Designing a minibinder against a NifU C-terminal domain protein

The target was a NIF system FeS cluster assembly NifU C-terminal domain-containing protein from Campylobacterota, possibly just one domain of it.

Target sequence: MSIPFTDEELKEPIQQIIKNKISPMLAKDGGAIKLLDIIDAKVYIQLQGACIGCASSSTTLEFIVKKEIQTFIHPDIKIINVPIGMENNLKSLDG

Starting minibinder, 65 residues: PPDDSPEGKRRQAKARRIMIENLGEHEVSEAFLRLHARIFAGYLVAYGEEITRRIIAEFVRALFA

Co-folded model of the target and the binder:
Amino acid sequence: MSIPFTDEELKEPIQQIIKNKISPMLAKDGGAIKLLDIIDAKVYIQLQGACIGCASSSTTLEFIVKKEIQTFIHPDIKIINVPIGMENNLKSLDG
Amino acid sequence: PPDDSPEGKRRQAKARRIMIENLGEHEVSEAFLRLHARIFAGYLVAYGEEITRRIIAEFVRALFA
Repeated sequence: MSIPFTDEELKEPIQQIIKNKISPMLAKDGGAIKLLDIIDAKVYIQLQGACIGCASSSTTLEFIVKKEIQTFIHPDIKIINVPIGMENNLKSLDG
Repeated sequence: PPDDSPEGKRRQAKARRIMIENLGEHEVSEAFLRLHARIFAGYLVAYGEEITRRIIAEFVRALFA
């Protein structure tokens, strides 16, 4: 139902997960990830780097990022991938 | 919300100590420790110490695997 942590409480723990688990995985293929913001327990990330343009689906990478964060924080956390150029339009991406 | 009773705080402190034991030389932020101490304090209530210690050990192992 609701996530028992505020957006502020989530920021550093999610940064820790990104640093320890997600960034190393993406870096193997020249990729990177940036945490843009957390709004109402929705985590806005941006996948970057050479692997984003590969044949691999960005949907697959988004799923992996979601599963790592859910595993180490909370199963109801939502991940929203922000396309390049949409950094000032985060709420328009909210499903 | 966090359990701010004396017993709730004791459980959070215990969970924090168990996490630190398992981290060894690994480092995590203070905010990471605080958030997970609250989570695992709930596990102490639900599962007891023995099971919770095993859960924390696997959690730390998975985090740095």

The site on the target combined loop residues Pro4 and Phe5, a helical stretch from Glu9 to Lys21, and helical residues Phe72 and Ile73. The binder faced it mainly with its second and third helices. All structures and effects on binding were computed predictions, and none was measured. Each variant was made from the running best, initially the starting design.

The first swap was R38D. Binder Arg38, in the second helix, had hydrogen-bonded to the backbone of target Pro4, lain against Phe5 and formed a salt bridge with Glu9. The variant was predicted to bind far less tightly than the running best. No reliable complex emerged, plausibly because aspartate was too short for those contacts and brought a negative charge near Glu9.

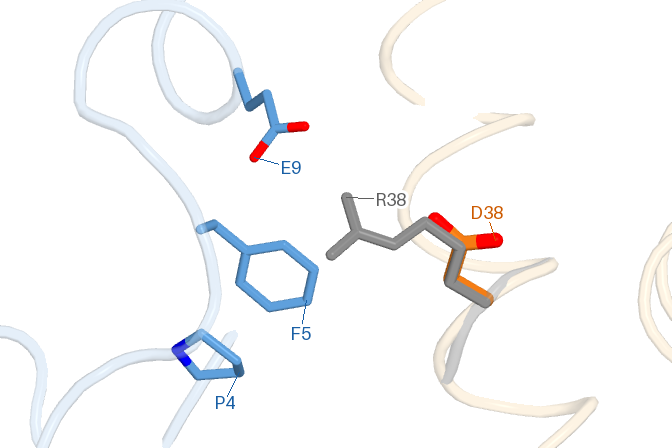
R38D laid onto the earlier pose by target Pro4, Phe5 and Glu9, with the old side chain gray, the new one orange and target residues blue. Here and below, any dashes link polar atoms that lie close in one sampled model; the text goes by what most predictions agree on, which may be fewer bonds.

V28F enlarged a binder loop residue that rested on target Gln16. With this swap, predicted binding was about the same, and valine stayed. Phenylalanine only grazed Gln16, but binder Glu27 and Ser29 gained hydrogen bonds to that residue and Ser29 met target Glu12, perhaps in compensation.

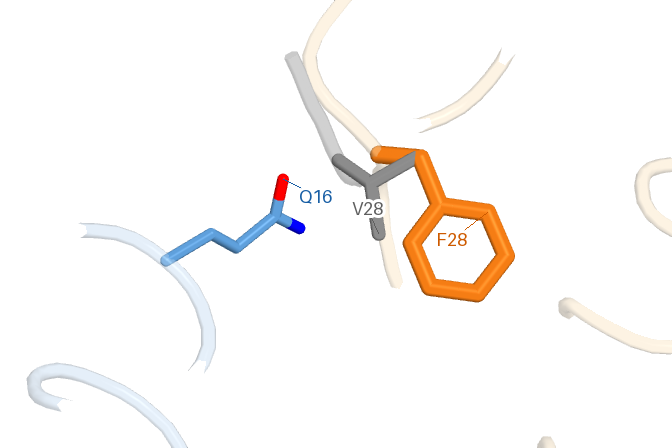
V28F beside target Gln16.

S29T and F32I came together. The backbone of binder loop residue Ser29 had hydrogen-bonded to target Gln16, while Phe32, in the second helix, covered target Pro13, Gln16 and Ile17. The pair was predicted to make a far worse binder. It had no dependable placement, possibly because branched isoleucine could not replace a flat ring, although neither swap was tested alone.

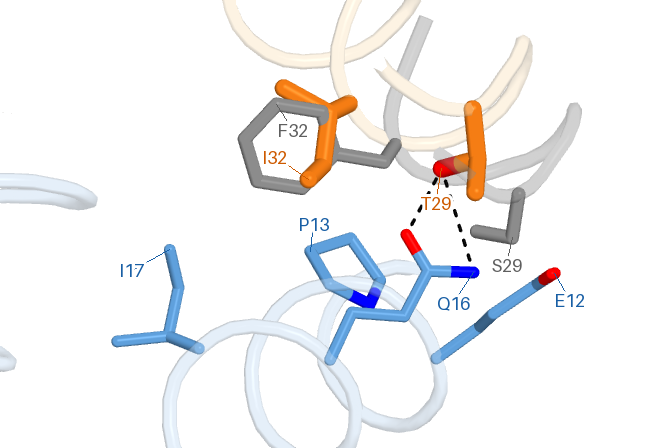
F32I and S29T near target Glu12, Pro13, Gln16 and Ile17.

H36F and L63Q altered neighbours of target Phe72. Binder His36, in the second helix, had hydrogen-bonded to its backbone, and Leu63, in the third, leaned against it. The swaps made computed binding much weaker. The pose became uncertain, which could have reflected the loss of histidine's hydrogen bond, of leucine's nonpolar surface, or of both.

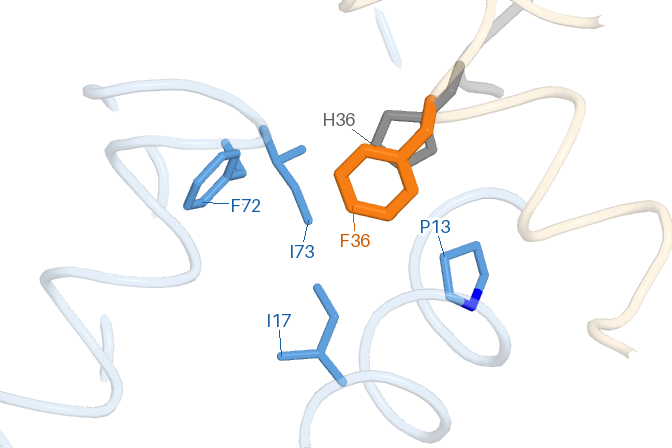
H36F among target Pro13, Ile17, Phe72 and Ile73.

R38N and L63I replaced the binder arginine that reached target Pro4, Phe5 and Glu9 and the leucine against target Phe72. The complex was predicted to be far less tight than the running best. Its contacts could not be established. Short, neutral asparagine could not keep the salt bridge, though isoleucine's shape may also have mattered.

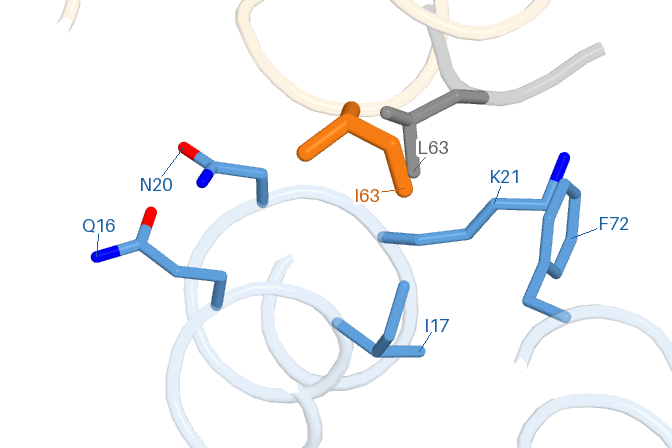
L63I near target Gln16, Ile17, Asn20, Lys21 and Phe72.

I39K and L63Y changed binder Ile39, which touched target Phe5 from the second helix, and Leu63, beside target Phe72. With both swaps, predicted binding was compromised. No trustworthy pose resulted, perhaps because a charge and a hydroxyl were costly to bury against aromatic rings.

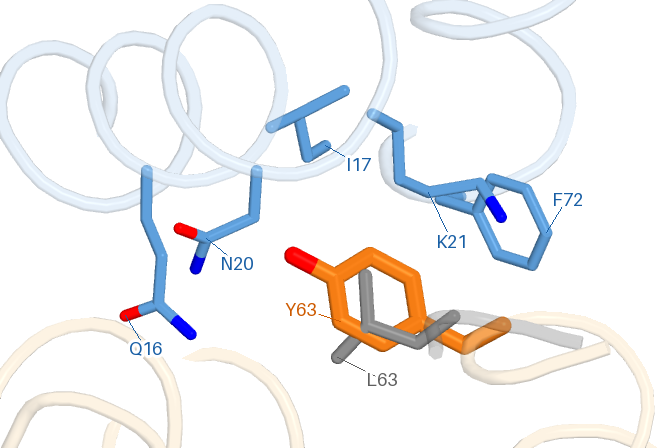
L63Y near target Gln16, Ile17, Asn20, Lys21 and Phe72.

L63F alone put a plain ring in place of the binder leucine touching target Phe72. It was predicted to make the design bind better, and was carried forward. Phe63 contacted target Gln16, Ile17, Asn20, Lys21 and Phe72, and its backbone hydrogen-bonded to Lys21. The larger nonpolar side chain probably filled this pocket more fully, outweighing the contacts lost between binder Phe32 and target Ile17 and between binder Phe64 and target Asn20.

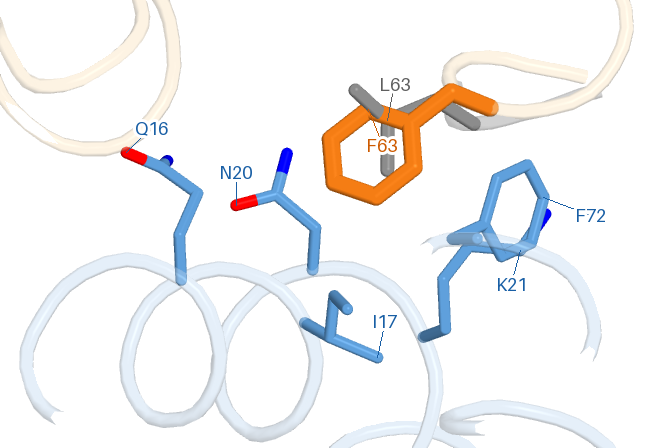
L63F near target Gln16, Ile17, Asn20, Lys21 and Phe72.

F32L and L35E both lay in the binder's second helix, where Phe32 had met target Pro13 and Gln16, and Leu35 had met target Phe5 and Pro13. Together they made modelled binding much weaker. The binder found no convincing position. A charge facing nonpolar surface was a likely cause, though losing the ring may have contributed.

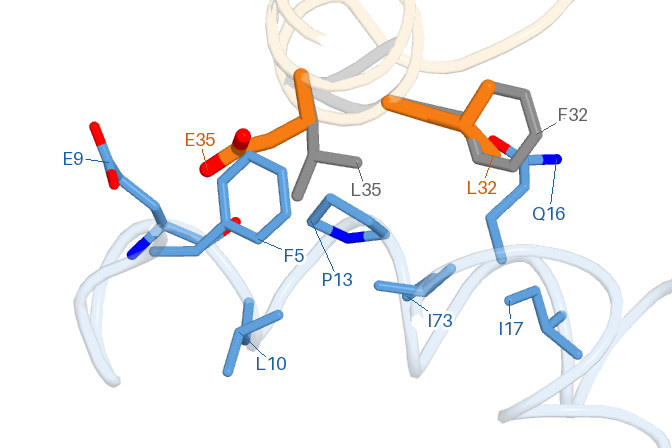
L35E and F32L laid onto the earlier pose near target Phe5, Glu9, Pro13 and Gln16.

E27L changed a binder loop residue that just brushed target Gln16, and R38A removed the side chain reaching target Pro4, Phe5 and Glu9. This variant was expected to bind far less tightly than the running best. No reliable interface remained, and the missing arginine seemed the likelier reason, although the swaps were not separated.

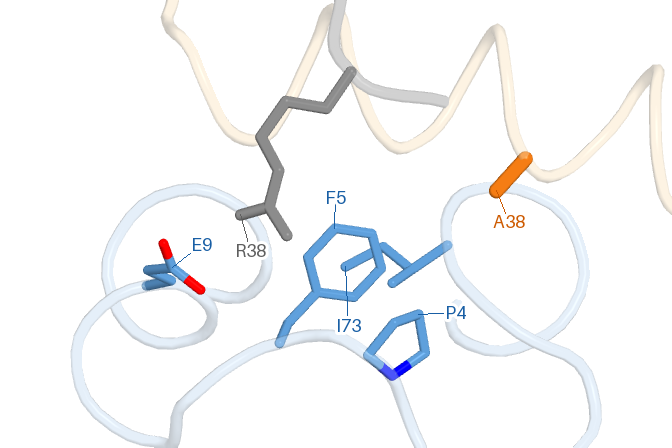
R38A laid onto the earlier pose near target Pro4, Phe5, Glu9 and Ile73.

R38K replaced that same arginine, while A62G trimmed a residue of the binder's third helix that touched target Phe72 and made a backbone hydrogen bond to Lys21. With these swaps, computed binding was compromised. Lys38 kept the Phe5 contact and the Glu9 salt bridge but lost the bond to Pro4. Gly62 kept its hydrogen bond but no longer touched Phe72. Either loss, or glycine's flexibility, could have been responsible.

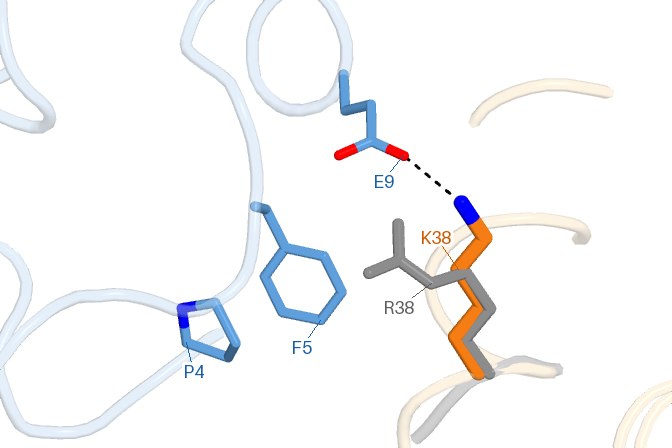
R38K beside target Pro4, Phe5 and Glu9.

R38Y and F63Y put tyrosines at the binder's contact with target Pro4, Phe5 and Glu9 and in the pocket by target Ile17 and Phe72. The prediction described a far worse binder. Its placement was unresolved. Tyr38 lacked the charge for a salt bridge, and the hydroxyl of Tyr63 may have fitted poorly.

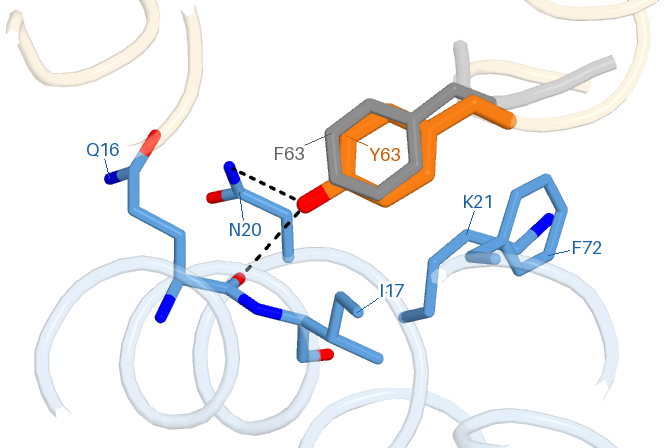
F63Y near target Gln16, Ile17, Asn20, Lys21 and Phe72.

A31Q lengthened a residue of the binder's second helix lying against target Glu12 and Pro13. It made predicted binding little different and was not kept. Glutamine touched the same residues, suggesting spare room but little to gain.

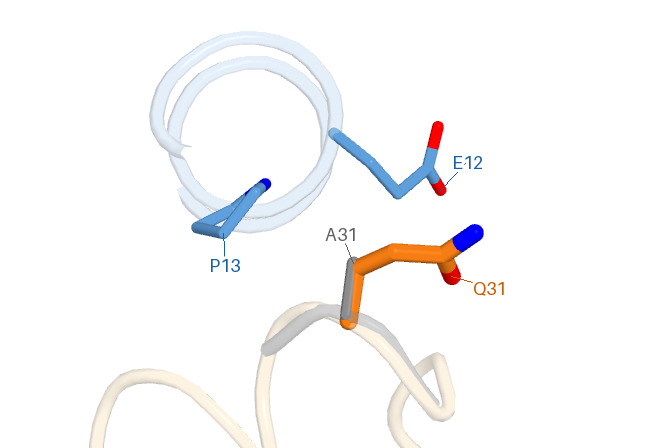
A31Q beside target Glu12 and Pro13.

L35Q made the binder's contact with target Phe5 and Pro13 polar, while F63L returned leucine to the pocket by target Ile17 and Phe72. The complex was predicted to be far less tight than the running best. No dependable pose was found. Undoing the earlier gain probably hurt, and glutamine may have added to the cost.

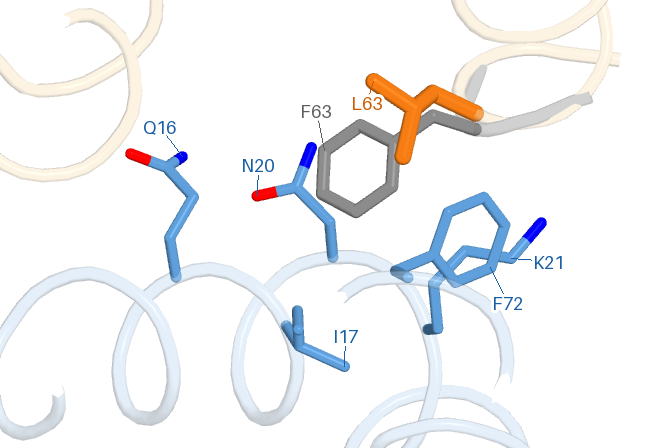
F63L laid onto the earlier pose near target Gln16, Ile17, Asn20, Lys21 and Phe72.

D3E changed a binder loop residue with no lasting target contact, and F32Y added a hydroxyl to the ring on target Pro13 and Gln16. With these swaps, predicted binding improved, and both were kept. Tyr32 retained the same partners and Glu3 gained none. Tyrosine may have suited the partly polar surroundings, but the contacts did not explain the gain.

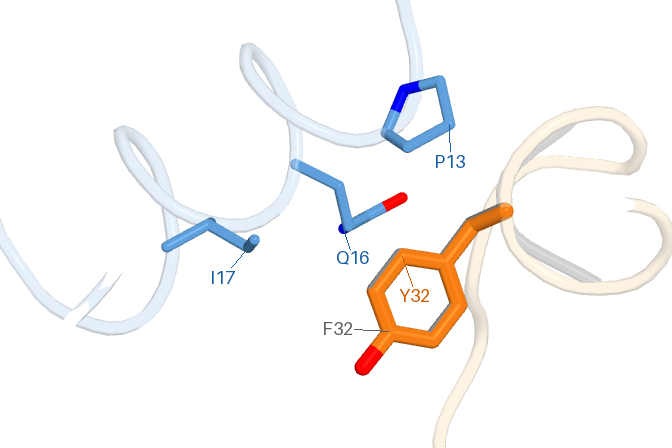
F32Y beside target Pro13, Gln16 and Ile17.

R11L and V45A changed the binder's first and second helices at positions that did not consistently touch the target. The pair was predicted to make a better binder and joined the running best. Neither new residue engaged the target, so the effect was presumably indirect, perhaps through the binder's fold.

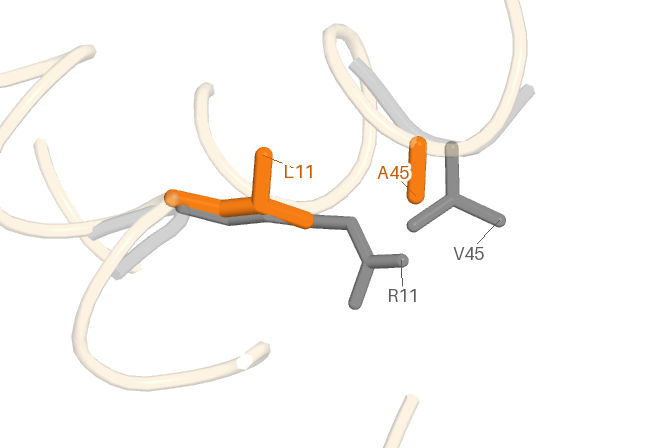
R11L and V45A, with no target residue close enough to draw.

Y43K replaced a ring in the binder's second helix that had no regular target partner. It made computed binding much weaker and was dropped. The complex could no longer be placed reliably, which the old contacts did not explain.

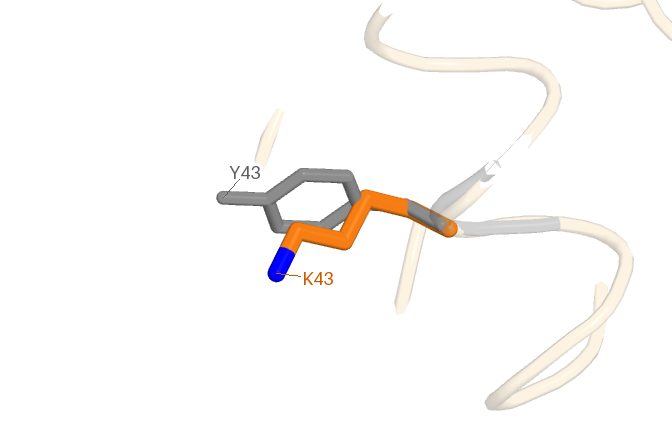
Y43K laid onto the earlier pose, with no target residue close enough to draw.

E25D, in a binder loop, was then combined with Y43K. Neither old residue had a persistent target contact. This variant was predicted to bind more tightly than the running best, and both swaps were carried forward. Asp25 and Lys43 also stayed out of the interface. Adding E25D had thus reversed the outcome of Y43K, for reasons the contacts did not reveal, and its effect alone remained unknown.

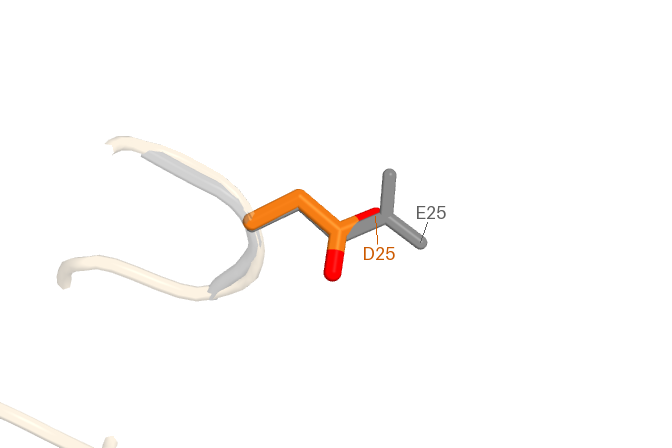
E25D, with no target residue close enough to draw.

Y47L replaced another tyrosine of the binder's second helix with no lasting target contact. Predicted binding was essentially untouched, and tyrosine stayed. Leucine did not engage the target either, which probably explained the tolerance.

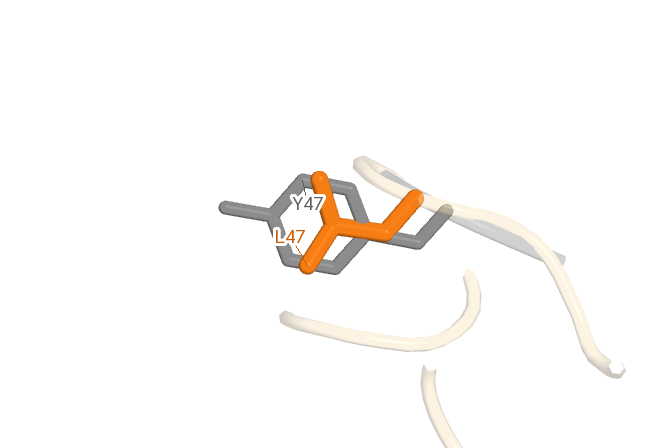
Y47L, with no target residue close enough to draw.

The overall best design carried D3E, R11L, E25D, F32Y, Y43K, V45A and L63F. It was predicted to bind far better than the start, with a confidently modelled interface.

Final sequence: PPEDSPEGKRLQAKARRIMIENLGDHEVSEAYLRLHARIFAGKLAAYGEEITRRIIAEFVRAFFA

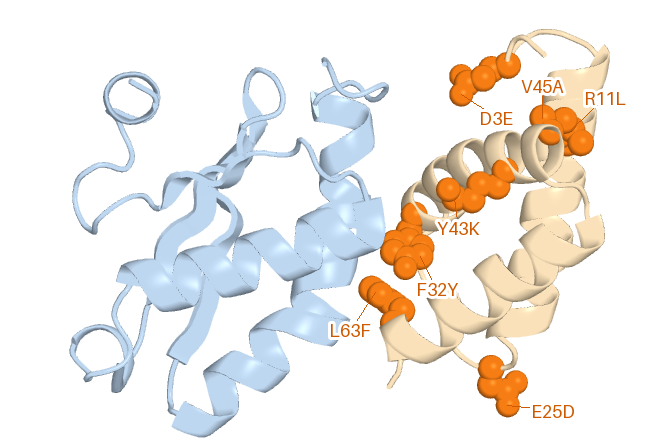
The whole final complex, with the target pale blue, the binder pale orange and side chains that differ from the start as orange spheres.

For this target, the predictions favored phenylalanine at binder position 63, filling the pocket of target Gln16, Ile17, Asn20, Lys21 and Phe72. They also favored arginine at 38, whose length, charge and hydrogen bonding served target Pro4, Phe5 and Glu9 at once. Single swaps supported both choices.

Paired swaps gave less certain support to an aromatic ring at binder position 32 over target Pro13 and Gln16, nonpolar residues at 35 and 39 against target Phe5, and histidine at 36 and alanine at 62 by target Phe72. Binder Phe59 also touched Phe72 but was never varied, while positions 28 and 31 tolerated larger residues without benefit.

The changes to avoid appeared to be replacing binder Arg38, especially with an acid, removing the ring at 32, and placing polar or charged groups at 35, 39 or 63. Positions outside the interface also shifted predicted binding, and the predictions favored lysine at 43 only alongside aspartate at 25.